Designing a minibinder for a PTS sugar transporter subunit IIA

The site on this target, a PTS sugar transporter subunit IIA from Betaproteobacteria, posed a problem of mixed chemistry. Arginines, histidines and acidic residues lay among leucines and glycine-rich loops, so a helical binder had to cover nonpolar surface while accommodating the polar groups beside it. All structures and effects on binding described here were computed, and none was tested experimentally.

Target sequence: MAECAQREEDSMTNDIAQIASWLQPQDIVFDADVRDRSHALEFAAATICGARGLDPAPVFRALWRREQTGSTALGEGFAIPHACIGGIAQPTTLFIRTRHAIAFDAPDGKPVSQLLAIMVPEGGARDDHLQLLALVGRLFSDRPFRAQLDGAPDAAAAADAFRAGIARVVSALGT

Starting binder sequence: MSEEEEAERAMRLLRRLLERFSRRRSDEGYAEIDRLLRRYEDHPNYIIILAYAQELAFLMGEPEAVRFFSEHMREYYRRQ

This is the structural model for those sequences.
Amino acid sequence: MAECAQREEDSMTNDIAQIASWLQPQDIVFDADVRDRSHALEFAAATICGARGLDPAPVFRALWRREQTGSTALGEGFAIPHACIGGIAQPTTLFIRTRHAIAFDAPDGKPVSQLLAIMVPEGGARDDHLQLLALVGRLFSDRPFRAQLDGAPDAAAAADAFRAGIARVVSALGT
Amino acid sequence: MSEEEEAERAMRLLRRLLERFSRRRSDEGYAEIDRLLRRYEDHPNYIIILAYAQELAFLMGEPEAVRFFSEHMREYYRRQ
């Protein structure tokens, strides 16, 4: 069955529009002083919810519940903590570079210093959630993106890296 | 087939197997998934295929499957 093919035009256009609105400098935090994995998830919840007038406690619990089922670290110092949460109308992201790398139960045994926190609306389509995760994973695997992000001295430079990397991933989908 | 198309095919096949898994209690289901993963274990985006499967297992409420894919991610890095 070709279920993925049935969403080709609308899904790609929606993904591009949403990604282009993500990860502006205000969605990027450098030098975050978090001491461990649970504190990093609390920080992400507080930051996202504070910007929206939402209660961070249920968001932290959703992030932690997902994380405890199996680490969201992908290796090489990067993690993508994520959850479905109430009170948002569209996906929301926050990129965090920590001051010190933290233990994250990563599959390569390495600590994590870079997190892309991803919140998706409750009641959204499962396929949208999985497509988003796959897209972020492809971005993580793009070597020019990783080099540019790793070398970014501030949030503006990191936002440029995300924009350029997203453009490359989207262009590859069109070929 | 491009690397991206191969990864997407792997994800579609894993989705079908995991959805059938809820109707098949067993070591046989995991063996079938393991055979599929072996076909892709040298793929440059194999870690992403595993992360997709892990998330799908989580959304399906299958914590044993989540642990299964987590272990494959650890095995991938041991081979590196």
């Amino acid at each position: 069955m070709a279920e993925c093919a049935q969403r080709e035009e609308d899904s790609m256009t929606n993904d591009i529009a949403q990604i282009a609105s993500w990860l502006q400098p205000q969605d990027i935090v450098f030098d975050a002083d978090v001491r461990d994995r649970s504190h990093a998830l609390e920080f992400a919840a507080a930051t996202i919810c504070g910007a929206r007038g939402l209660d961070p406690a249920p968001v932290f619990r959703a992030l932690w519940r997902r994380e405890q089922t199996g680490s969201t670290a992908l290796g090489e110092g990067f993690a993508i903590p994520h959850a479905c949460i109430g009170g948002i109308a569209q996906p929301t992201t926050l990129f965090i570079r920590t001051r010190h790398a933290i233990a994250f139960d990563a599959p390569d045994g390495k600590p994590v210093s870079q997190l892309l926190a991803i919140m998706v609306p409750e009641g959204g389509a499962r396929d949208d959630h999985l497509q988003l995760l796959a897209l972020v994973g492809r971005l993580f695997s793009d070597r020019p993106f990783r080099a540019q992000l790793d070398g970014a001295p501030d949030a503006a430079a990191a936002a440029d890296a995300f924009r350029a990397g997203i453009a490359r991933v989207v262009s590859a989908l069109g070929t | 087939m491009s690397e991206e198309e191969e990864a997407e095919r792997a994800m579609r096949l894993l989705r079908r197997l995991l959805e059938r898994f809820s109707r098949r209690r067993s070591d046989e289901g995991y063996a079938e998934i393991d055979r599929l993963l072996r076909r892709y274990e040298d793929h440059p985006n194999y870690i992403i295929i595993l992360a997709y499967a892990q998330e799908l297992a989580f959304l399906m409420g299958e914590p044993e499957a989540v642990r299964f894919f987590s272990e494959h991610m650890r095995e991938y890095y041991r081979r590196q």

In the starting model, binder helix 3 lay against the target's R66, H82 and the helical stretch around L130, while helix 4 met the target loops bearing L74 and P107. Each mutant was made from the working design, the best binder up to that point, and compared with it. Mutations always refer to the binder.

Carrying L56F and M73I, the binder was predicted to bind the target far less readily. In helix 3, F56 leaned on target R126 and L130, where leucine had only grazed L130. In helix 4, I73 kept target P107 but lost L74, and binder R74 gained a salt bridge to target D105. These modest changes did not explain so large a drop, and the mutant was discarded.

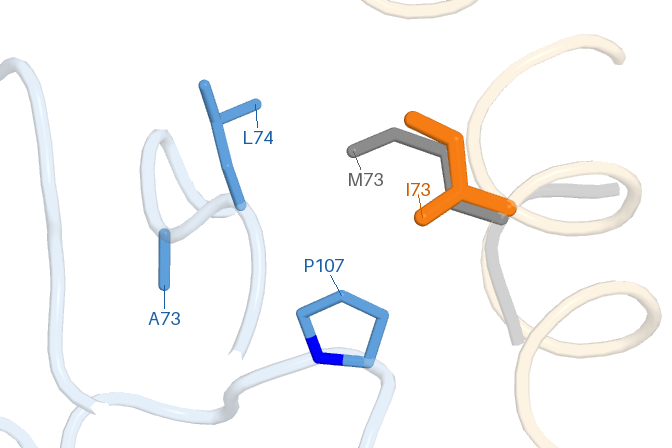
M73I beside target A73, L74 and P107, with the old side chain gray, the new one orange and target residues blue. In every panel, a dashed line is a polar contact in that particular model; the text counts only contacts that most of the models share.

For the R15F, N45D mutant, predicted binding strength held steady. F15, in helix 1, gave up a salt bridge to target D127 and touched target M1 instead. D45, in the loop before helix 3, lost the hydrogen bond to target S141. Neither polar link appeared essential, and the working design stayed as it was.

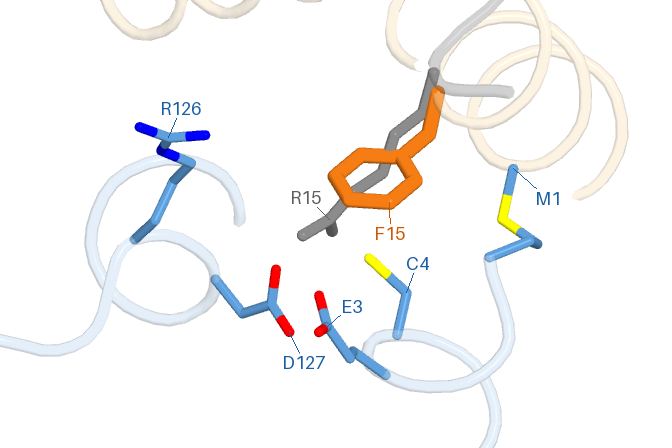
R15F with target M1, E3, C4, R126 and D127.

When Q54L and E55K were introduced, the modeled complex was far weaker, and the binder could not be placed reliably. In helix 3, Q54 had hydrogen-bonded to target R66, while E55 had formed a salt bridge with it and hydrogen bonds to target H82 and H129. Putting a positive lysine among these groups was a plausible cause, although Q54L was not tested alone. Both mutations were dropped.

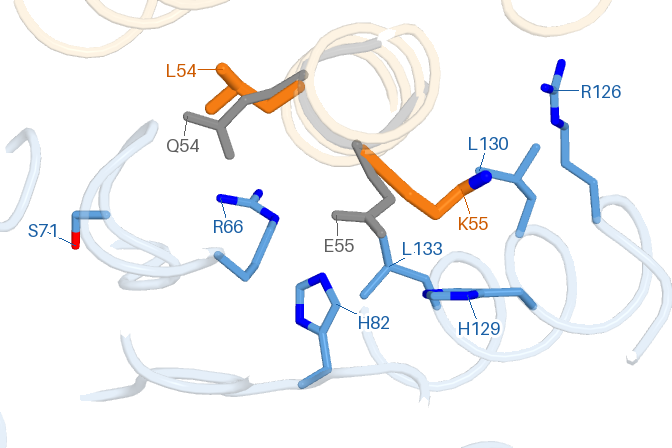
E55K and Q54L laid onto the earlier design's pose, with target R66, S71, H82, R126, H129, L130 and L133.

With I48V and E55D, the binder was expected to bind much as before. V48, in helix 3, still rested on target G137. The shorter D55 no longer reached target H129 or L130, and binder L59 lost target R126, but the salt bridge to target R66 and hydrogen bond to H82 survived. Retaining the carboxylate may have been enough. The working design was unchanged.

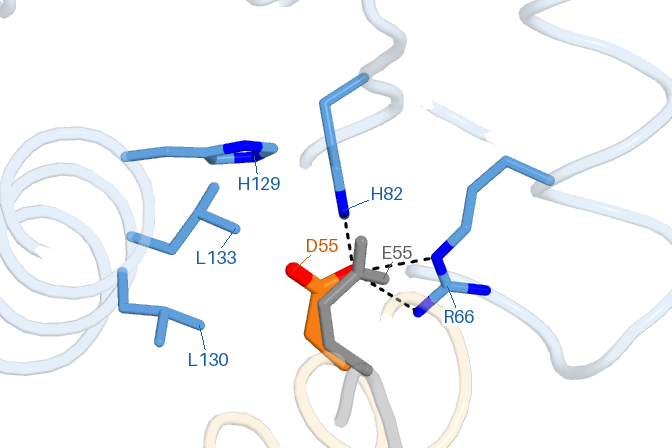
E55D with target R66, H82, H129, L130 and L133.

For the Y52L, Y77H mutant, computed binding strength fell. L52, in helix 3, exchanged target L130 for L133 and A134. H77, in helix 4, preserved the hydrogen bond to the backbone of target L74 and the contacts with P107 and D108, but its smaller ring no longer lay against L74 and G75. Either change could have been responsible, and neither was kept.

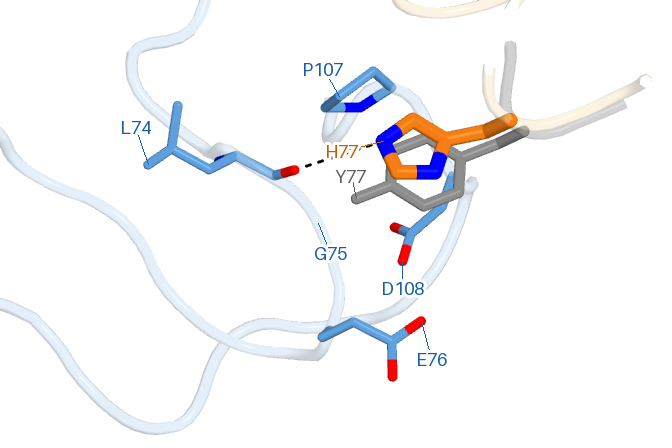
Y77H with target L74, G75, E76, P107 and D108.

When L56W and M60W were introduced, the predicted complex was weaker. The original helix 3 residues had only brushed target L130 and R126, respectively, and the tryptophans pressed against them. The added contact did not account for the loss, though such large rings may have been hard to accommodate. The mutant was set aside.

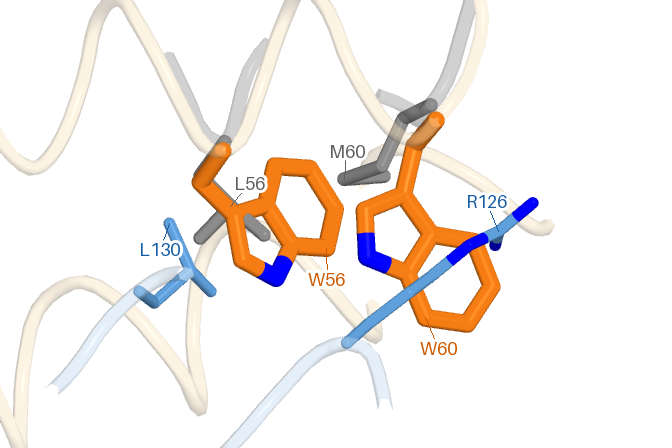
L56W and M60W with target R126 and L130.

Bearing R15K and Y77H, the binder was predicted to bind less readily. K15 maintained the salt bridge to target D127, whereas H77 again lost side-chain contact with target L74 and G75. Since the lysine substitution was conservative and Y77H had now appeared in two weaker models, the missing tyrosine seemed the likelier cause. Neither mutation was retained.

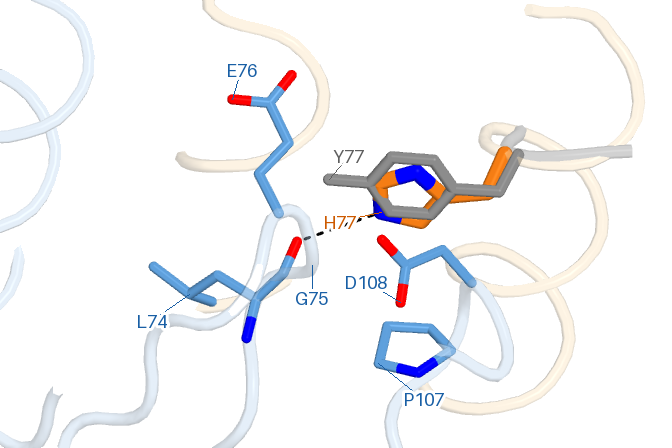
Y77H with target residues L74 to E76, P107 and D108.

For the E4D, Q54R mutant, expected binding strength persisted. In helix 1, D4 formed a salt bridge with target R138, which glutamate had hardly reached. R54 replaced the hydrogen bond to target R66 with a potentially repulsive approach, but also touched target G70 and hydrogen-bonded to the S71 backbone. Gains and losses may have canceled, and the working design stood.

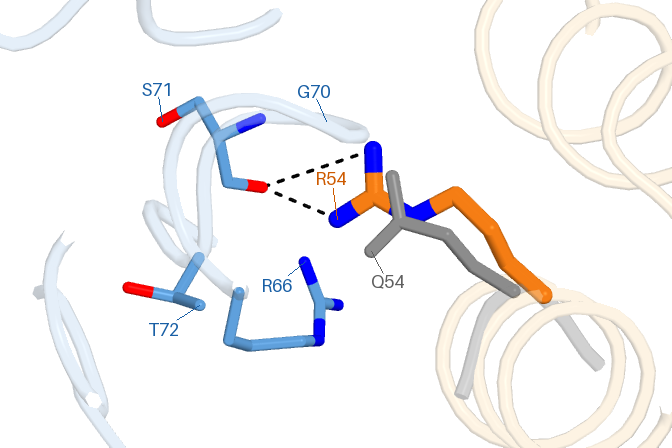
Q54R with target R66, G70, S71 and T72.

When I48Y and Y77K were introduced, the modeled complex was weaker. Y48 extended beyond target G137 to L74 and F140, and binder I47 also met target L74. K77 kept target P107 and D108 but lost L74 and G75, including the backbone hydrogen bond. This again suggested that the target loop suited a broad aromatic ring, though Y48 could have contributed. The mutant was rejected.

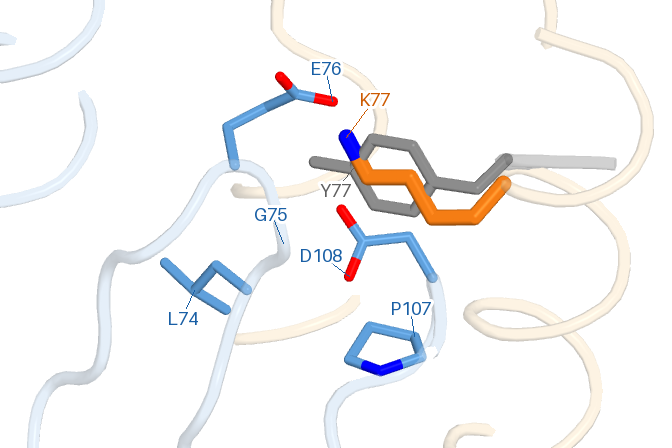
Y77K with target L74, G75, E76, P107 and D108.

With N45A and F58L, the binder was computed to bind about as readily as before. A45 could not hydrogen-bond to target S141, and L58, in helix 3, held target R66 but lost T69. Binder Q54 also lost its bond to R66, while binder I47 and Y52 picked up target L74 and A134, respectively, perhaps compensating. The mutations were not carried forward.

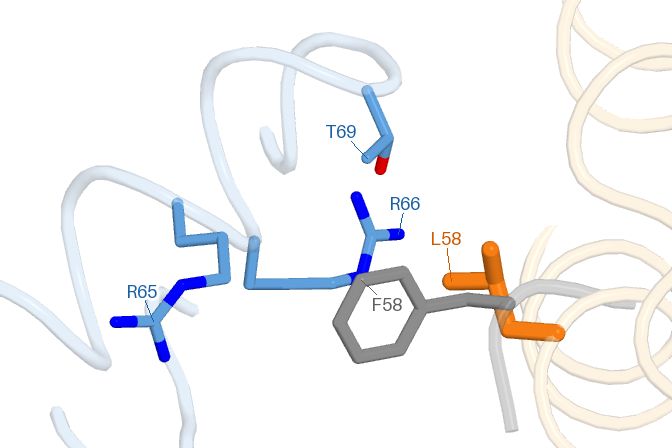
F58L with target R65, R66 and T69.

For the E4D, R15S mutant, predicted binding strength was about the same. D4 again paired with target R138, while the short S15 lost target D127 and found no lasting partner. In effect, helix 1 traded one salt bridge for another, and the working design remained in place.

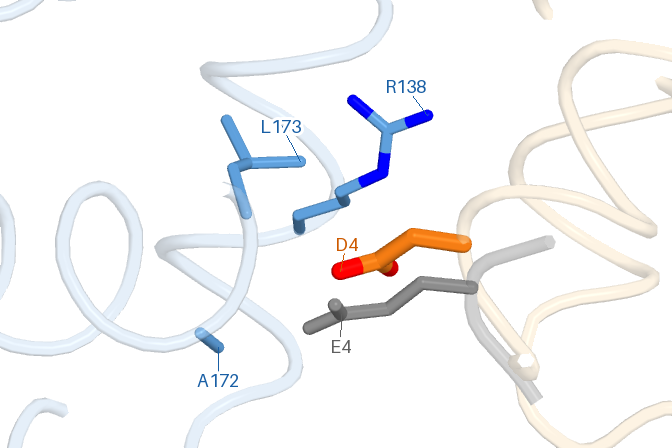
E4D with target R138, A172 and L173.

When I48T and L56M were introduced, the computed complex was essentially no different in strength. T48 stayed against target G137, and its hydroxyl allowed hydrogen bonds to that residue's backbone and to target S141. M56 settled on target L130, and binder I47 reached target L74. The extra contacts brought no clear benefit, so the mutant was not adopted.

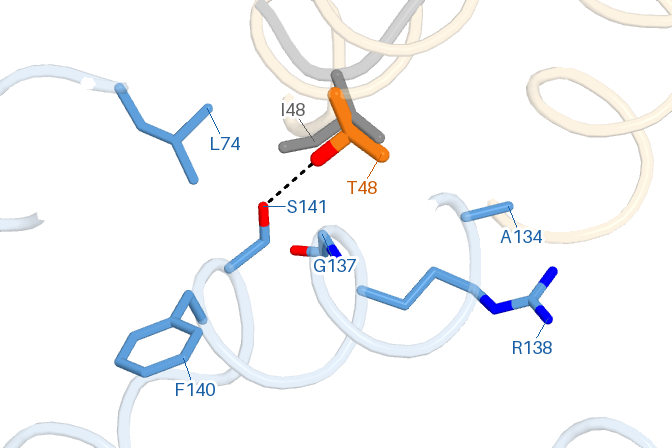
I48T with target L74, A134, G137, R138, F140 and S141.

Carrying R15S and E75A, the binder was expected to bind as before. S15 again surrendered target D127, and position 75, in helix 4, had no consistent target contact with either side chain. Binder E19 gained a salt bridge to target R126, which binder L56 now touched as well, possibly offsetting the loss. The working design did not change.

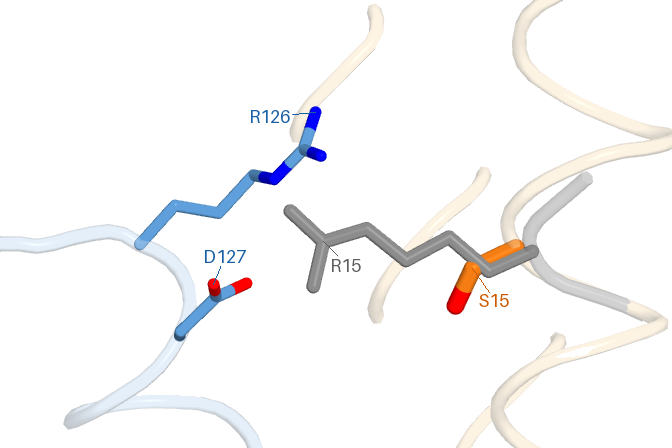
R15S with target R126 and D127.

For the R15Y, I48T mutant, predicted binding strength grew. In place of the salt bridge, Y15 hydrogen-bonded to target R126 and D127 and laid its ring against L130. T48 contacted target A134 and G137, bonding to the latter's backbone, and binder I47 met target L74. Because I48T had made little difference alongside L56M, the tyrosine, which served both polar and nonpolar neighbors, was a plausible contributor, but it was never isolated. This mutant became the working design.

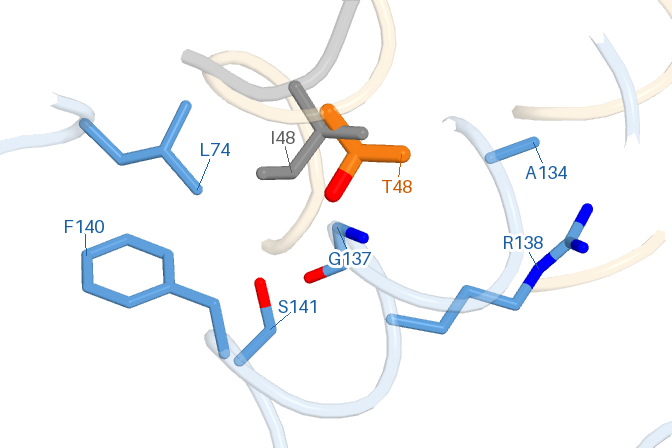
I48T among target L74, A134, G137, R138, F140 and S141.

When A51L and M73Y were added, the modeled complex was about as tight as before. L51, in helix 3, reached target L74 and I80, where alanine had scarcely met L74. Y73 kept target P107 and added L74, including a backbone hydrogen bond, and binder T48 bonded to the target R138 backbone. However, binder M11, Y15 and I47 lost their links to target A134, R126 and L74, respectively. The changes seemed to balance, and neither mutation was kept.

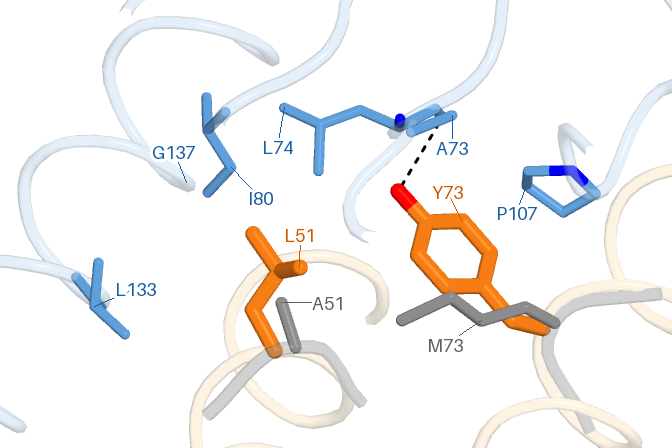
M73Y and A51L with target A73, L74, I80, P107, L133 and G137.

With N45L and M60L, the binder was predicted to bind more readily. L45 exchanged the hydrogen bond to target S141 for contact with R138, whose long hydrocarbon stem could suit a leucine. L60, like the methionine, only skimmed target R126. Binder E8 also came near the target's own E8, a potentially unfavorable pairing. The contacts pointed toward L45 without separating the mutations, and both entered the working design.

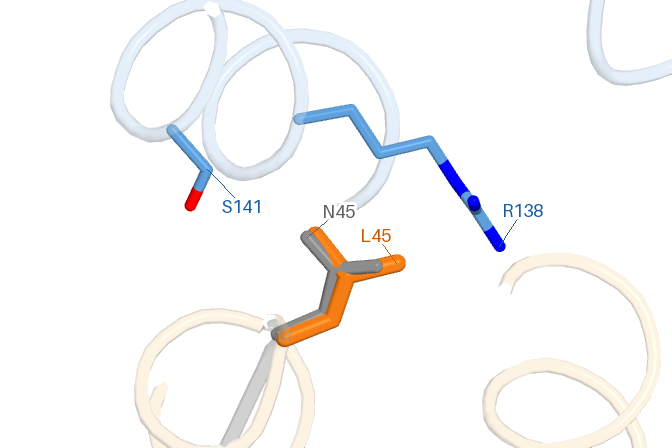
N45L with target R138 and S141.

For the E8Y, E55Q mutant, computed binding strength shrank. Y8, in helix 1, escaped the negative charge of target E8 and touched target L173, but forfeited a salt bridge to R138. Neutral Q55 hydrogen-bonded to target R66 and H82, while losing the R66 salt bridge and contact with H129 and L130. New links from binder T48 to target S141 and binder M73 to target L74 evidently fell short. Losing either acidic group could have mattered, and the mutant was discarded.

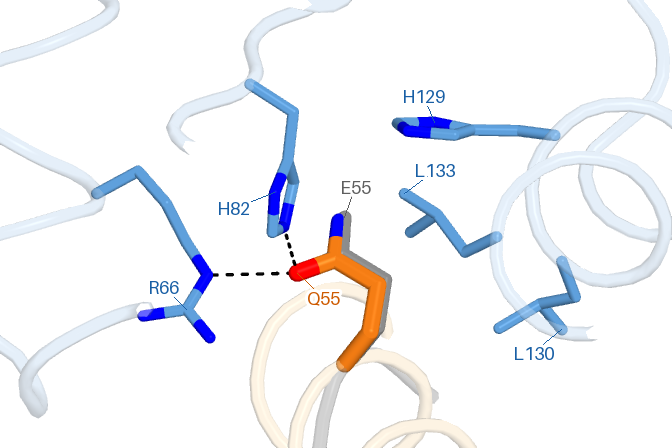
E55Q with target R66, H82, H129, L130 and L133.

When E55P and F58L were introduced, the predicted complex was far weaker and the binder shifted position. P55 touched target I80 and L133 but made none of glutamate's polar bonds, and L58 traded target T69 for H82. Contacts rearranged elsewhere too, with binder E4 and M11 leaving target A172 and A134. F58L had been tolerated earlier, so the likelier cause was proline, which removed the charge and tends to distort helices. Neither mutation was kept.

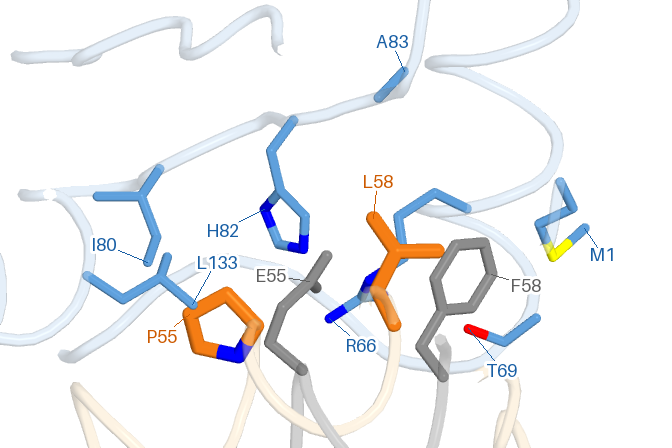
E55P and F58L with target M1, R66, T69, I80, H82, A83 and L133.

The best design overall carried R15Y, N45L, I48T and M60L. It was predicted to bind better than the starting binder, with a confidently modeled interface.

Final binder sequence: MSEEEEAERAMRLLYRLLERFSRRRSDEGYAEIDRLLRRYEDHPLYITILAYAQELAFLLGEPEAVRFFSEHMREYYRRQ

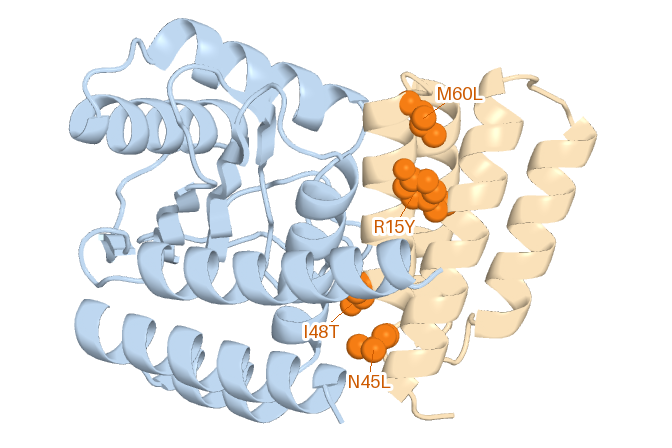
The whole final complex, with the target pale blue, the binder pale orange and side chains that differ from the start shown as orange spheres.

For this target, the predictions favored an acidic residue at binder position 55, facing target R66 and H82, and tyrosine at 77, spanning the target's L74 and P107 loops. Around these, they favored Y15, bridging polar and nonpolar groups near target L130, paired with T48 at target G137, and L45 against target R138, paired with L60. Binder Y52, L56, F58 and L59 supplied the surrounding packing, while positions 4 and 54 appeared more forgiving. The substitutions to avoid, all judged from double mutants, were lysine, glutamine or proline at 55, histidine or lysine at 77, and large aromatic rings at 56 and 60. More contact alone did not reliably improve predicted binding.